# Mutating a minibinder against a bacterial DUF1937 protein

The target was a bacterial protein containing a DUF1937 domain, and the sequence used may cover only one domain of it.

Target sequence: MEKGLYYLAMPYQGTEEEKKYRTELSLKAVTEFLRQGIHVFAPLNYVNKIAEELALPSLEKRRGIVLPYLLDFLRVSKGMVVISMDGWENSWGVQQELKFCHEMQIPIYNMKPEQIYDDLAKILSAPLDQKQLNELLE

The starting design was a helical minibinder of 82 residues.

Starting sequence: MTRKEKRAMTKEVDDLSNAIAEFAEAKGFSDEEAVAFVNKFESQAYGFVGNNDPEKNMESLKKLLGDQYEDFLAFLEEKRAQ

Structure prediction before any mutation:
Amino acid sequence: MEKGLYYLAMPYQGTEEEKKYRTELSLKAVTEFLRQGIHVFAPLNYVNKIAEELALPSLEKRRGIVLPYLLDFLRVSKGMVVISMDGWENSWGVQQELKFCHEMQIPIYNMKPEQIYDDLAKILSAPLDQKQLNELLE
Amino acid sequence: MTRKEKRAMTKEVDDLSNAIAEFAEAKGFSDEEAVAFVNKFESQAYGFVGNNDPEKNMESLKKLLGDQYEDFLAFLEEKRAQ
Repeated sequence: MEKGLYYLAMPYQGTEEEKKYRTELSLKAVTEFLRQGIHVFAPLNYVNKIAEELALPSLEKRRGIVLPYLLDFLRVSKGMVVISMDGWENSWGVQQELKFCHEMQIPIYNMKPEQIYDDLAKILSAPLDQKQLNELLE
Repeated sequence: MTRKEKRAMTKEVDDLSNAIAEFAEAKGFSDEEAVAFVNKFESQAYGFVGNNDPEKNMESLKKLLGDQYEDFLAFLEEKRAQ
């Protein structure tokens, strides 16, 4: 198993119910990665309170400040894990992160929500290939 | 609904969110009032992206804006003319 930091990507924006579920899922995933000795940075469990404190009404302005900050974490990550749940393919944030990983040649790993209790090192042994990545970036 | 179509609807919601933030600023909302207003829109609107129901989305926008709906439409028209 490779040492270093991984980055967790998943959709956030949605109904209040969806946001709550996604935040809780993010926390469960990070915790289970940690139990298995894998270090993961999870934006949903870190920056949401910071964004609230910024108190910027403009979506464009919020994104312009927060995205570069998150990409600095991604830049130092060994790979990005995407949780492929409803809404992940059309998430603006996930699309930006996918494009960044493609440009920087950062490996991308896909897992479904029900896999968080699987052997996570095995999931991290099978990055998306170039064909799969190109299809996601269309 | 296709991935491309979902992305287009998401972009439409993104654009409306930015327009509503600009509208709130033009109406003299405090930052706190504007954030609350935009957050309420976003929570409702992003929830509808996957349902592909333009009529329901329109009804939600009218309900959110209430008496300000016509003012918002006028604001958008004025911005296009600039």

The site on the target combined loops and helices, spanning Q13 to K19, A55 to R63, E89, N90, Q95 and the C-terminal tail. The binder faced it with its first two helices. All structures and binding outcomes described here were computed, and none was measured.

## Step 1: M1K, E25L, A26K and V35S

Together, M1K, E25L, A26K and V35S improved predicted binding over the starting design. In helix 1, E25 had made no lasting contact, whereas L25 rested against target P57, whose ring suits a nonpolar partner. In helix 2, S35 kept valine's contacts with target A55 and P57 but not L56, and binder D31 now also reached P57. Positions 1 and 26 stayed off the interface. No mutation could be credited alone, and all four were carried forward.

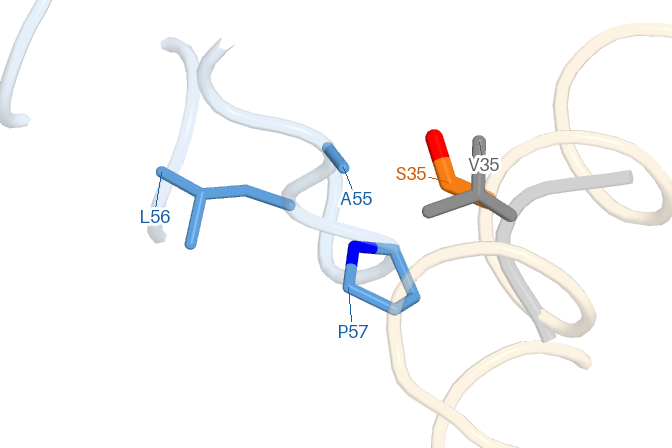
V35S beside target A55, L56 and P57, with the old side chain gray, the new one orange and target residues blue. Only one of the repeated predictions is pictured each time, with dashes for its possible hydrogen bonds; the text counts only contacts that most of the models share.

## Step 2: R7K, E32Q, N39R and E42Q

The combination of R7K, E32Q, N39R and E42Q was computed to be strongly unfavorable, and the binder could no longer be placed reliably. In this comparison, R7 had hydrogen-bonded to the backbone of target E138, while E42 had bonded to target Q13 and formed a salt bridge with R62. E32 had only grazed target A55, and N39 had no regular partner. Removing the charge at position 42 was one plausible cause, and the set was discarded.

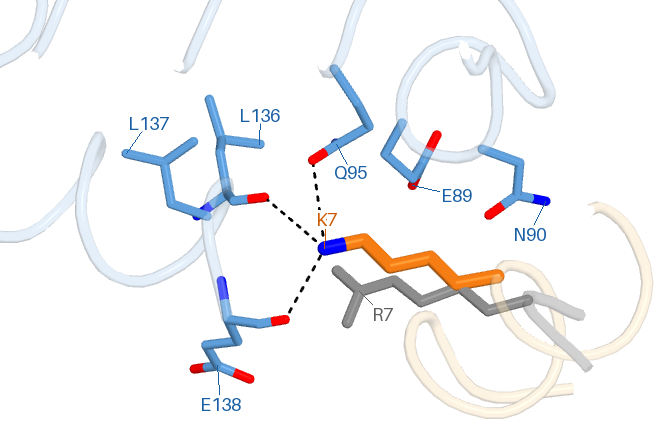
R7K with target E89, N90, Q95, L136, L137 and E138.

## Step 3: D14E, S35A, V38L and Y69L

With D14E, S35A, V38L and Y69L, predicted binding was greatly reduced, and no trustworthy complex emerged. D14 had lain against target L59 and paired with R63. S35 had touched target A55 and P57, V38 had brushed P57 and R62, and Y69 sat off the interface in helix 4. Longer side chains at 14 and 38 may have disturbed the fit, but the effects could not be separated. None was kept.

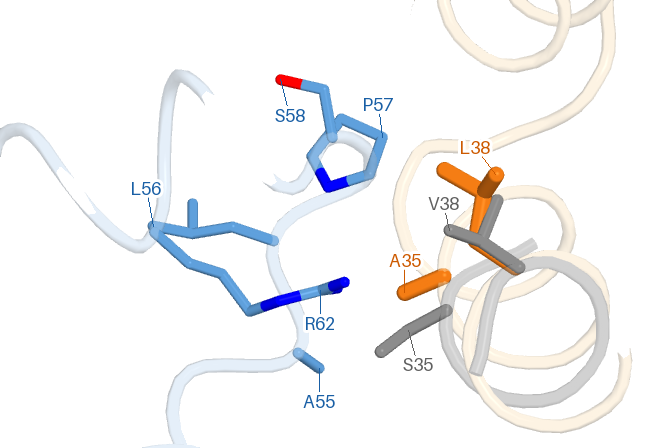
S35A and V38L near target A55, L56, P57, S58 and R62.

## Step 4: N51D

N51D left predicted binding essentially unchanged. Neither residue at this helix 2 position engaged the target, so the added charge apparently had little to act on. N51 stayed.

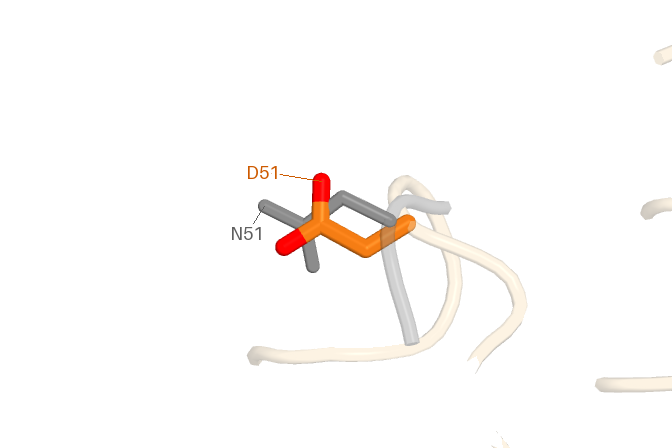
N51D, with no target residue close enough to draw.

## Step 5: D31L

D31L was expected to hurt badly. Aspartate in helix 2 had leaned on target P57, but with leucine the binding arrangement became uncertain. Although a nonpolar residue seems a natural partner for proline, this spot may have needed something smaller or more polar. D31 was retained.

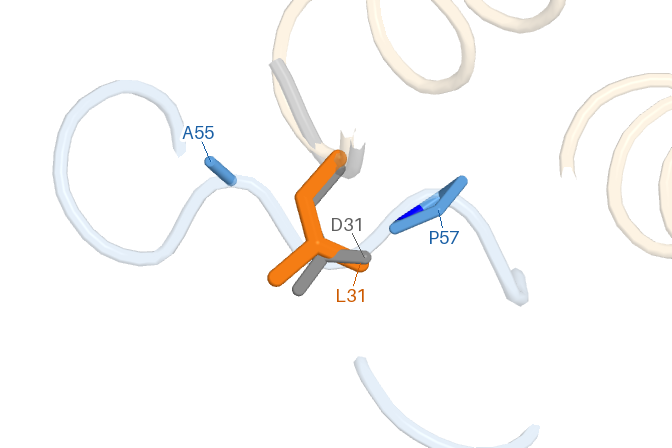
D31L next to target A55 and P57.

## Step 6: A24L

A24L was computed to be favorable. Neither alanine nor leucine at this helix 1 position made sustained contact with the target, so the interface did not explain the gain. Leucine may have improved the binder's own packing. The mutation joined the best design so far.

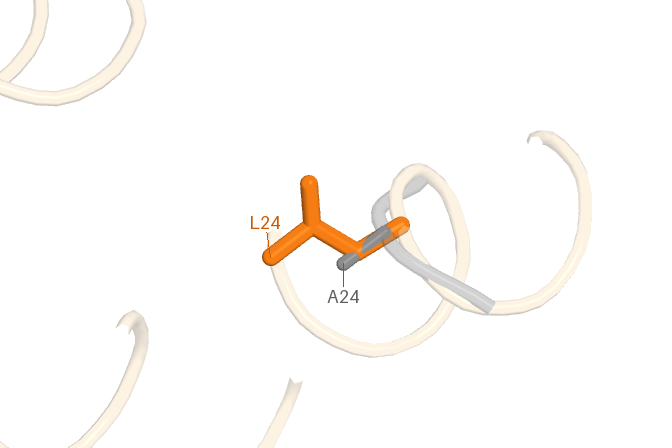
A24L, with no target residue within drawing range.

## Step 7: A34M

Predicted binding was reduced by A34M. Methionine in helix 2 still met target P57, as alanine had, but binder L25 and D31 both lost touch with that proline. The longer side chain probably crowded its neighbors away, and alanine was kept.

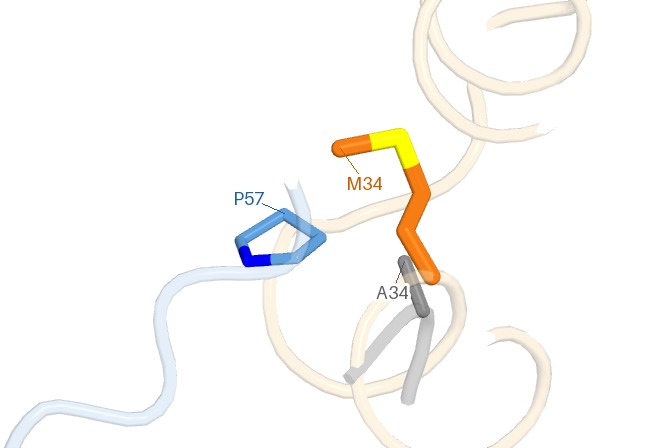
A34M against target P57.

## Step 8: E32K

E32K was computed to be roughly neutral. Both side chains only skimmed target A55, which suggested that charge mattered little at this edge of helix 2. The mutation was not adopted.

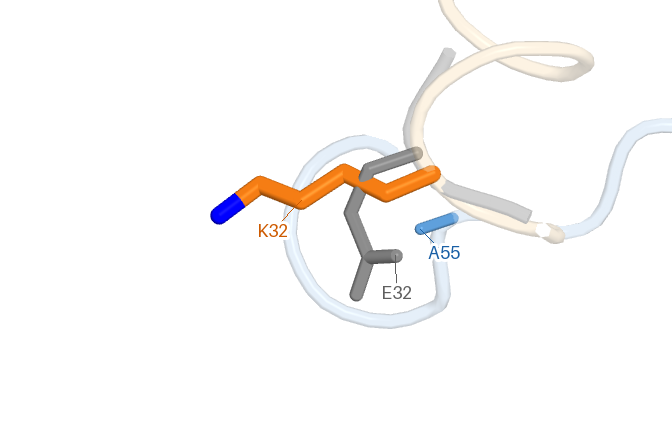
E32K near target A55.

## Step 9: E42I

E42I sharply reduced predicted binding. Glutamate in helix 2 had formed a salt bridge with target R62, whereas isoleucine made only glancing contact with Q13 and L59. Binder N39 picked up a hydrogen bond to R62 and binder Y46 reached target G14, while binder R7 lost its bond to target Q95. A neutral hydrogen bond was apparently a poor substitute for the charge pair, and E42 remained.

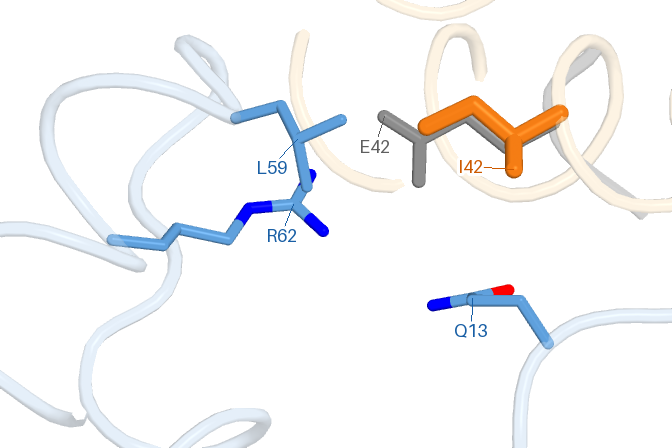
E42I among target Q13, L59 and R62.

## Step 10: A21F

A21F was computed to be highly unfavorable. Alanine in helix 1 had sat against target P57, and phenylalanine yielded no dependable placement of the binder. The aromatic ring was probably too large for so close an approach, and it was rejected.

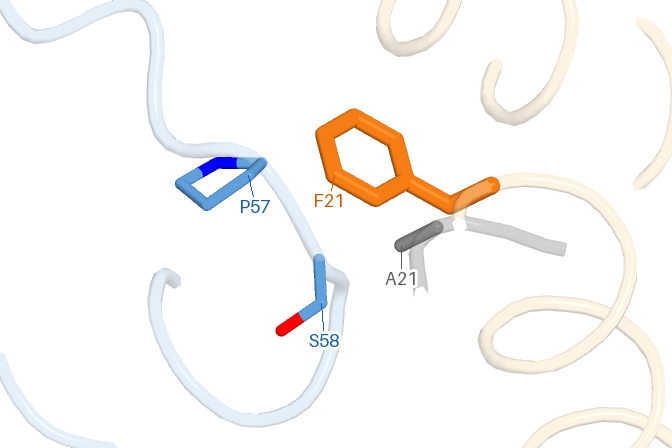
A21F beside target P57 and S58.

## Step 11: R3P, D31S, S35A and E42N

As a group, R3P, D31S, S35A and E42N were expected to hurt. R3 had hydrogen-bonded to the backbone of target E135, whereas proline simply touched E89. S31 exchanged contact with target P57 for a bond to the A55 backbone, and A35 kept serine's contacts.

N42 gave up the salt bridge to target R62 and only brushed Q13 and L59. Binder Y46 again reached target G14, and binder R7 lost its bond to target Q95. The result echoed step 9, though any of the mutations could have contributed, and all were dropped.

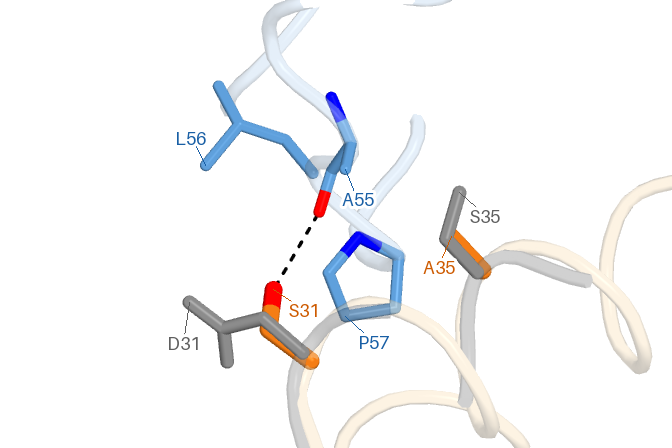
S35A and D31S with target A55, L56 and P57.

## Step 12: S35V

Restoring the original residue with S35V reduced predicted binding. Valine added target L56 to the contacts with A55 and P57, and binder Y46 reached target G14. However, hydrogen bonds from binder R7 to target Q95 and from binder S43 to target E16 disappeared. The branched side chain may have shifted the binder at a cost to distant contacts. Serine was kept, and the comparison suggested it had contributed in step 1.

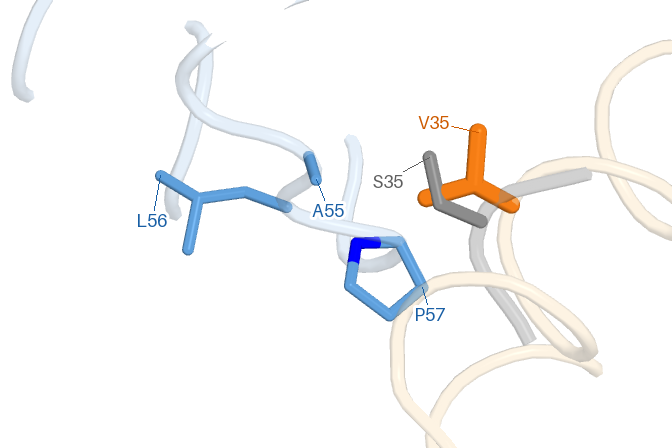
S35V alongside target A55, L56 and P57.

## Step 13: R7Y

R7Y was computed to be unfavorable. Arginine in helix 1 had hydrogen-bonded to target Q95 and to the backbones of E89 and L136, while lying against N90 and Q95. Tyrosine kept only the N90 contact, although binder E42 gained a bond to target Q13. Arginine's reach and multiple hydrogen-bond donors seemed hard to replace, so it stayed.

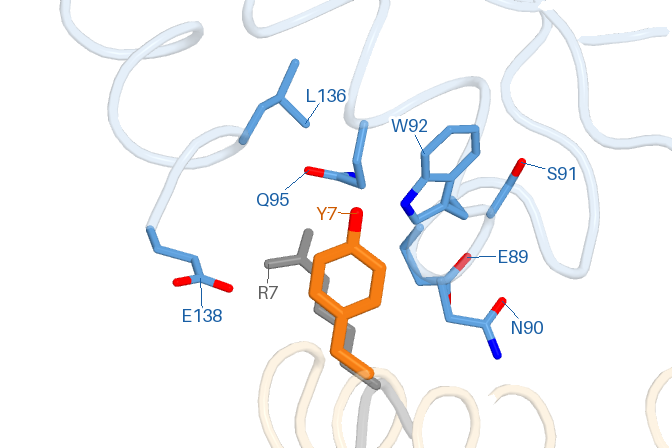
R7Y with target E89, N90, S91, W92, Q95, L136 and E138.

## Step 14: T10I, E32D, E42R and S43R

Introducing T10I, E32D, E42R and S43R was expected to hurt severely. I10 made fuller contact with target N90 than threonine had, and D32 still only grazed A55. R42 lost the salt bridge to target R62 and lay against L59, near positively charged R63.

S43 had hydrogen-bonded to target E16 and K19 and, backbone to backbone, to T15. R43 instead formed a salt bridge with E16 but pressed against like-charged K19. Binder Y46 gained contact with target G14, and binder R7 lost its bond to target Q95. Repulsion was a likely contributor, though no mutation was isolated, and the set was discarded.

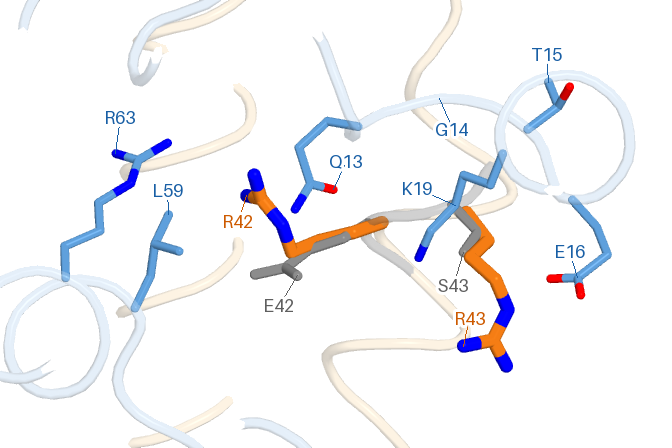
S43R and E42R facing target Q13, G14, T15, E16, K19, L59 and R63.

## Step 15: Y46F

With Y46F, predicted binding was greatly reduced. Both rings at this helix 2 position rested on target Q13, so the contacts offered no explanation. Only the hydroxyl had been removed, implying that it mattered in some less visible way. Tyrosine was retained.

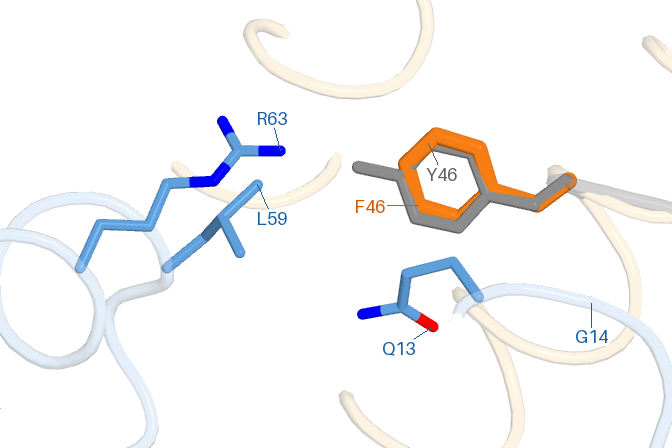
Y46F near target Q13, G14, L59 and R63.

## Step 16: I20L

I20L was expected to help. Neither residue at this helix 1 position engaged the target, so any benefit was presumably indirect, perhaps from leucine's greater preference for helices. The mutation was carried forward.

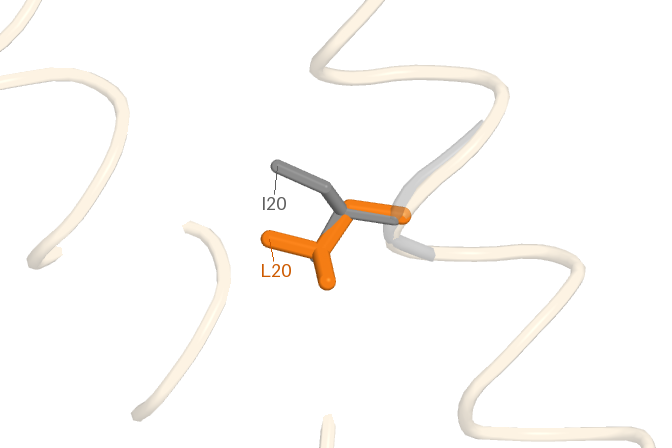
I20L, with no target residue near enough to show.

## The final design

The best design overall carried M1K, I20L, A24L, E25L, A26K and V35S. Its predicted binding was greatly improved over the start, and its interface was modelled with confidence.

Final sequence: KTRKEKRAMTKEVDDLSNALAEFLLKKGFSDEEASAFVNKFESQAYGFVGNNDPEKNMESLKKLLGDQYEDFLAFLEEKRAQ

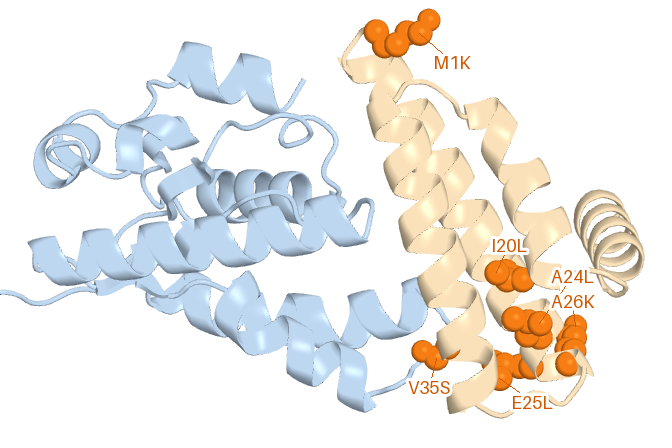
The final complex, with the target pale blue, the binder pale orange and side chains that differ from the start as orange spheres.

## What this target wants from a binder

The predictions favored a close fit around target P57, with alanine at binder positions 21 and 34, aspartate at 31 and serine at 35. L25 and V38 completed this cluster, though neither was tested alone. Leucines at 20 and 24 were expected to help without touching the target.

Elsewhere, the predictions favored polar side chains: a negative charge at binder 42 for target R62, arginine at 7 for target Q95 and nearby backbone groups, and tyrosine at 46 beside target Q13. The final model also paired binder D14 with target R63, binder S43 with target E16 and K19, and binder N18 with the backbone of target L59 and E60, although these residues were never varied singly.

The changes to avoid, by these predictions, were added bulk at binder positions 21, 31, 34 and 35, loss of the charge at 42 or the hydroxyl at 46, and probably positive side chains close to target R63 and K19.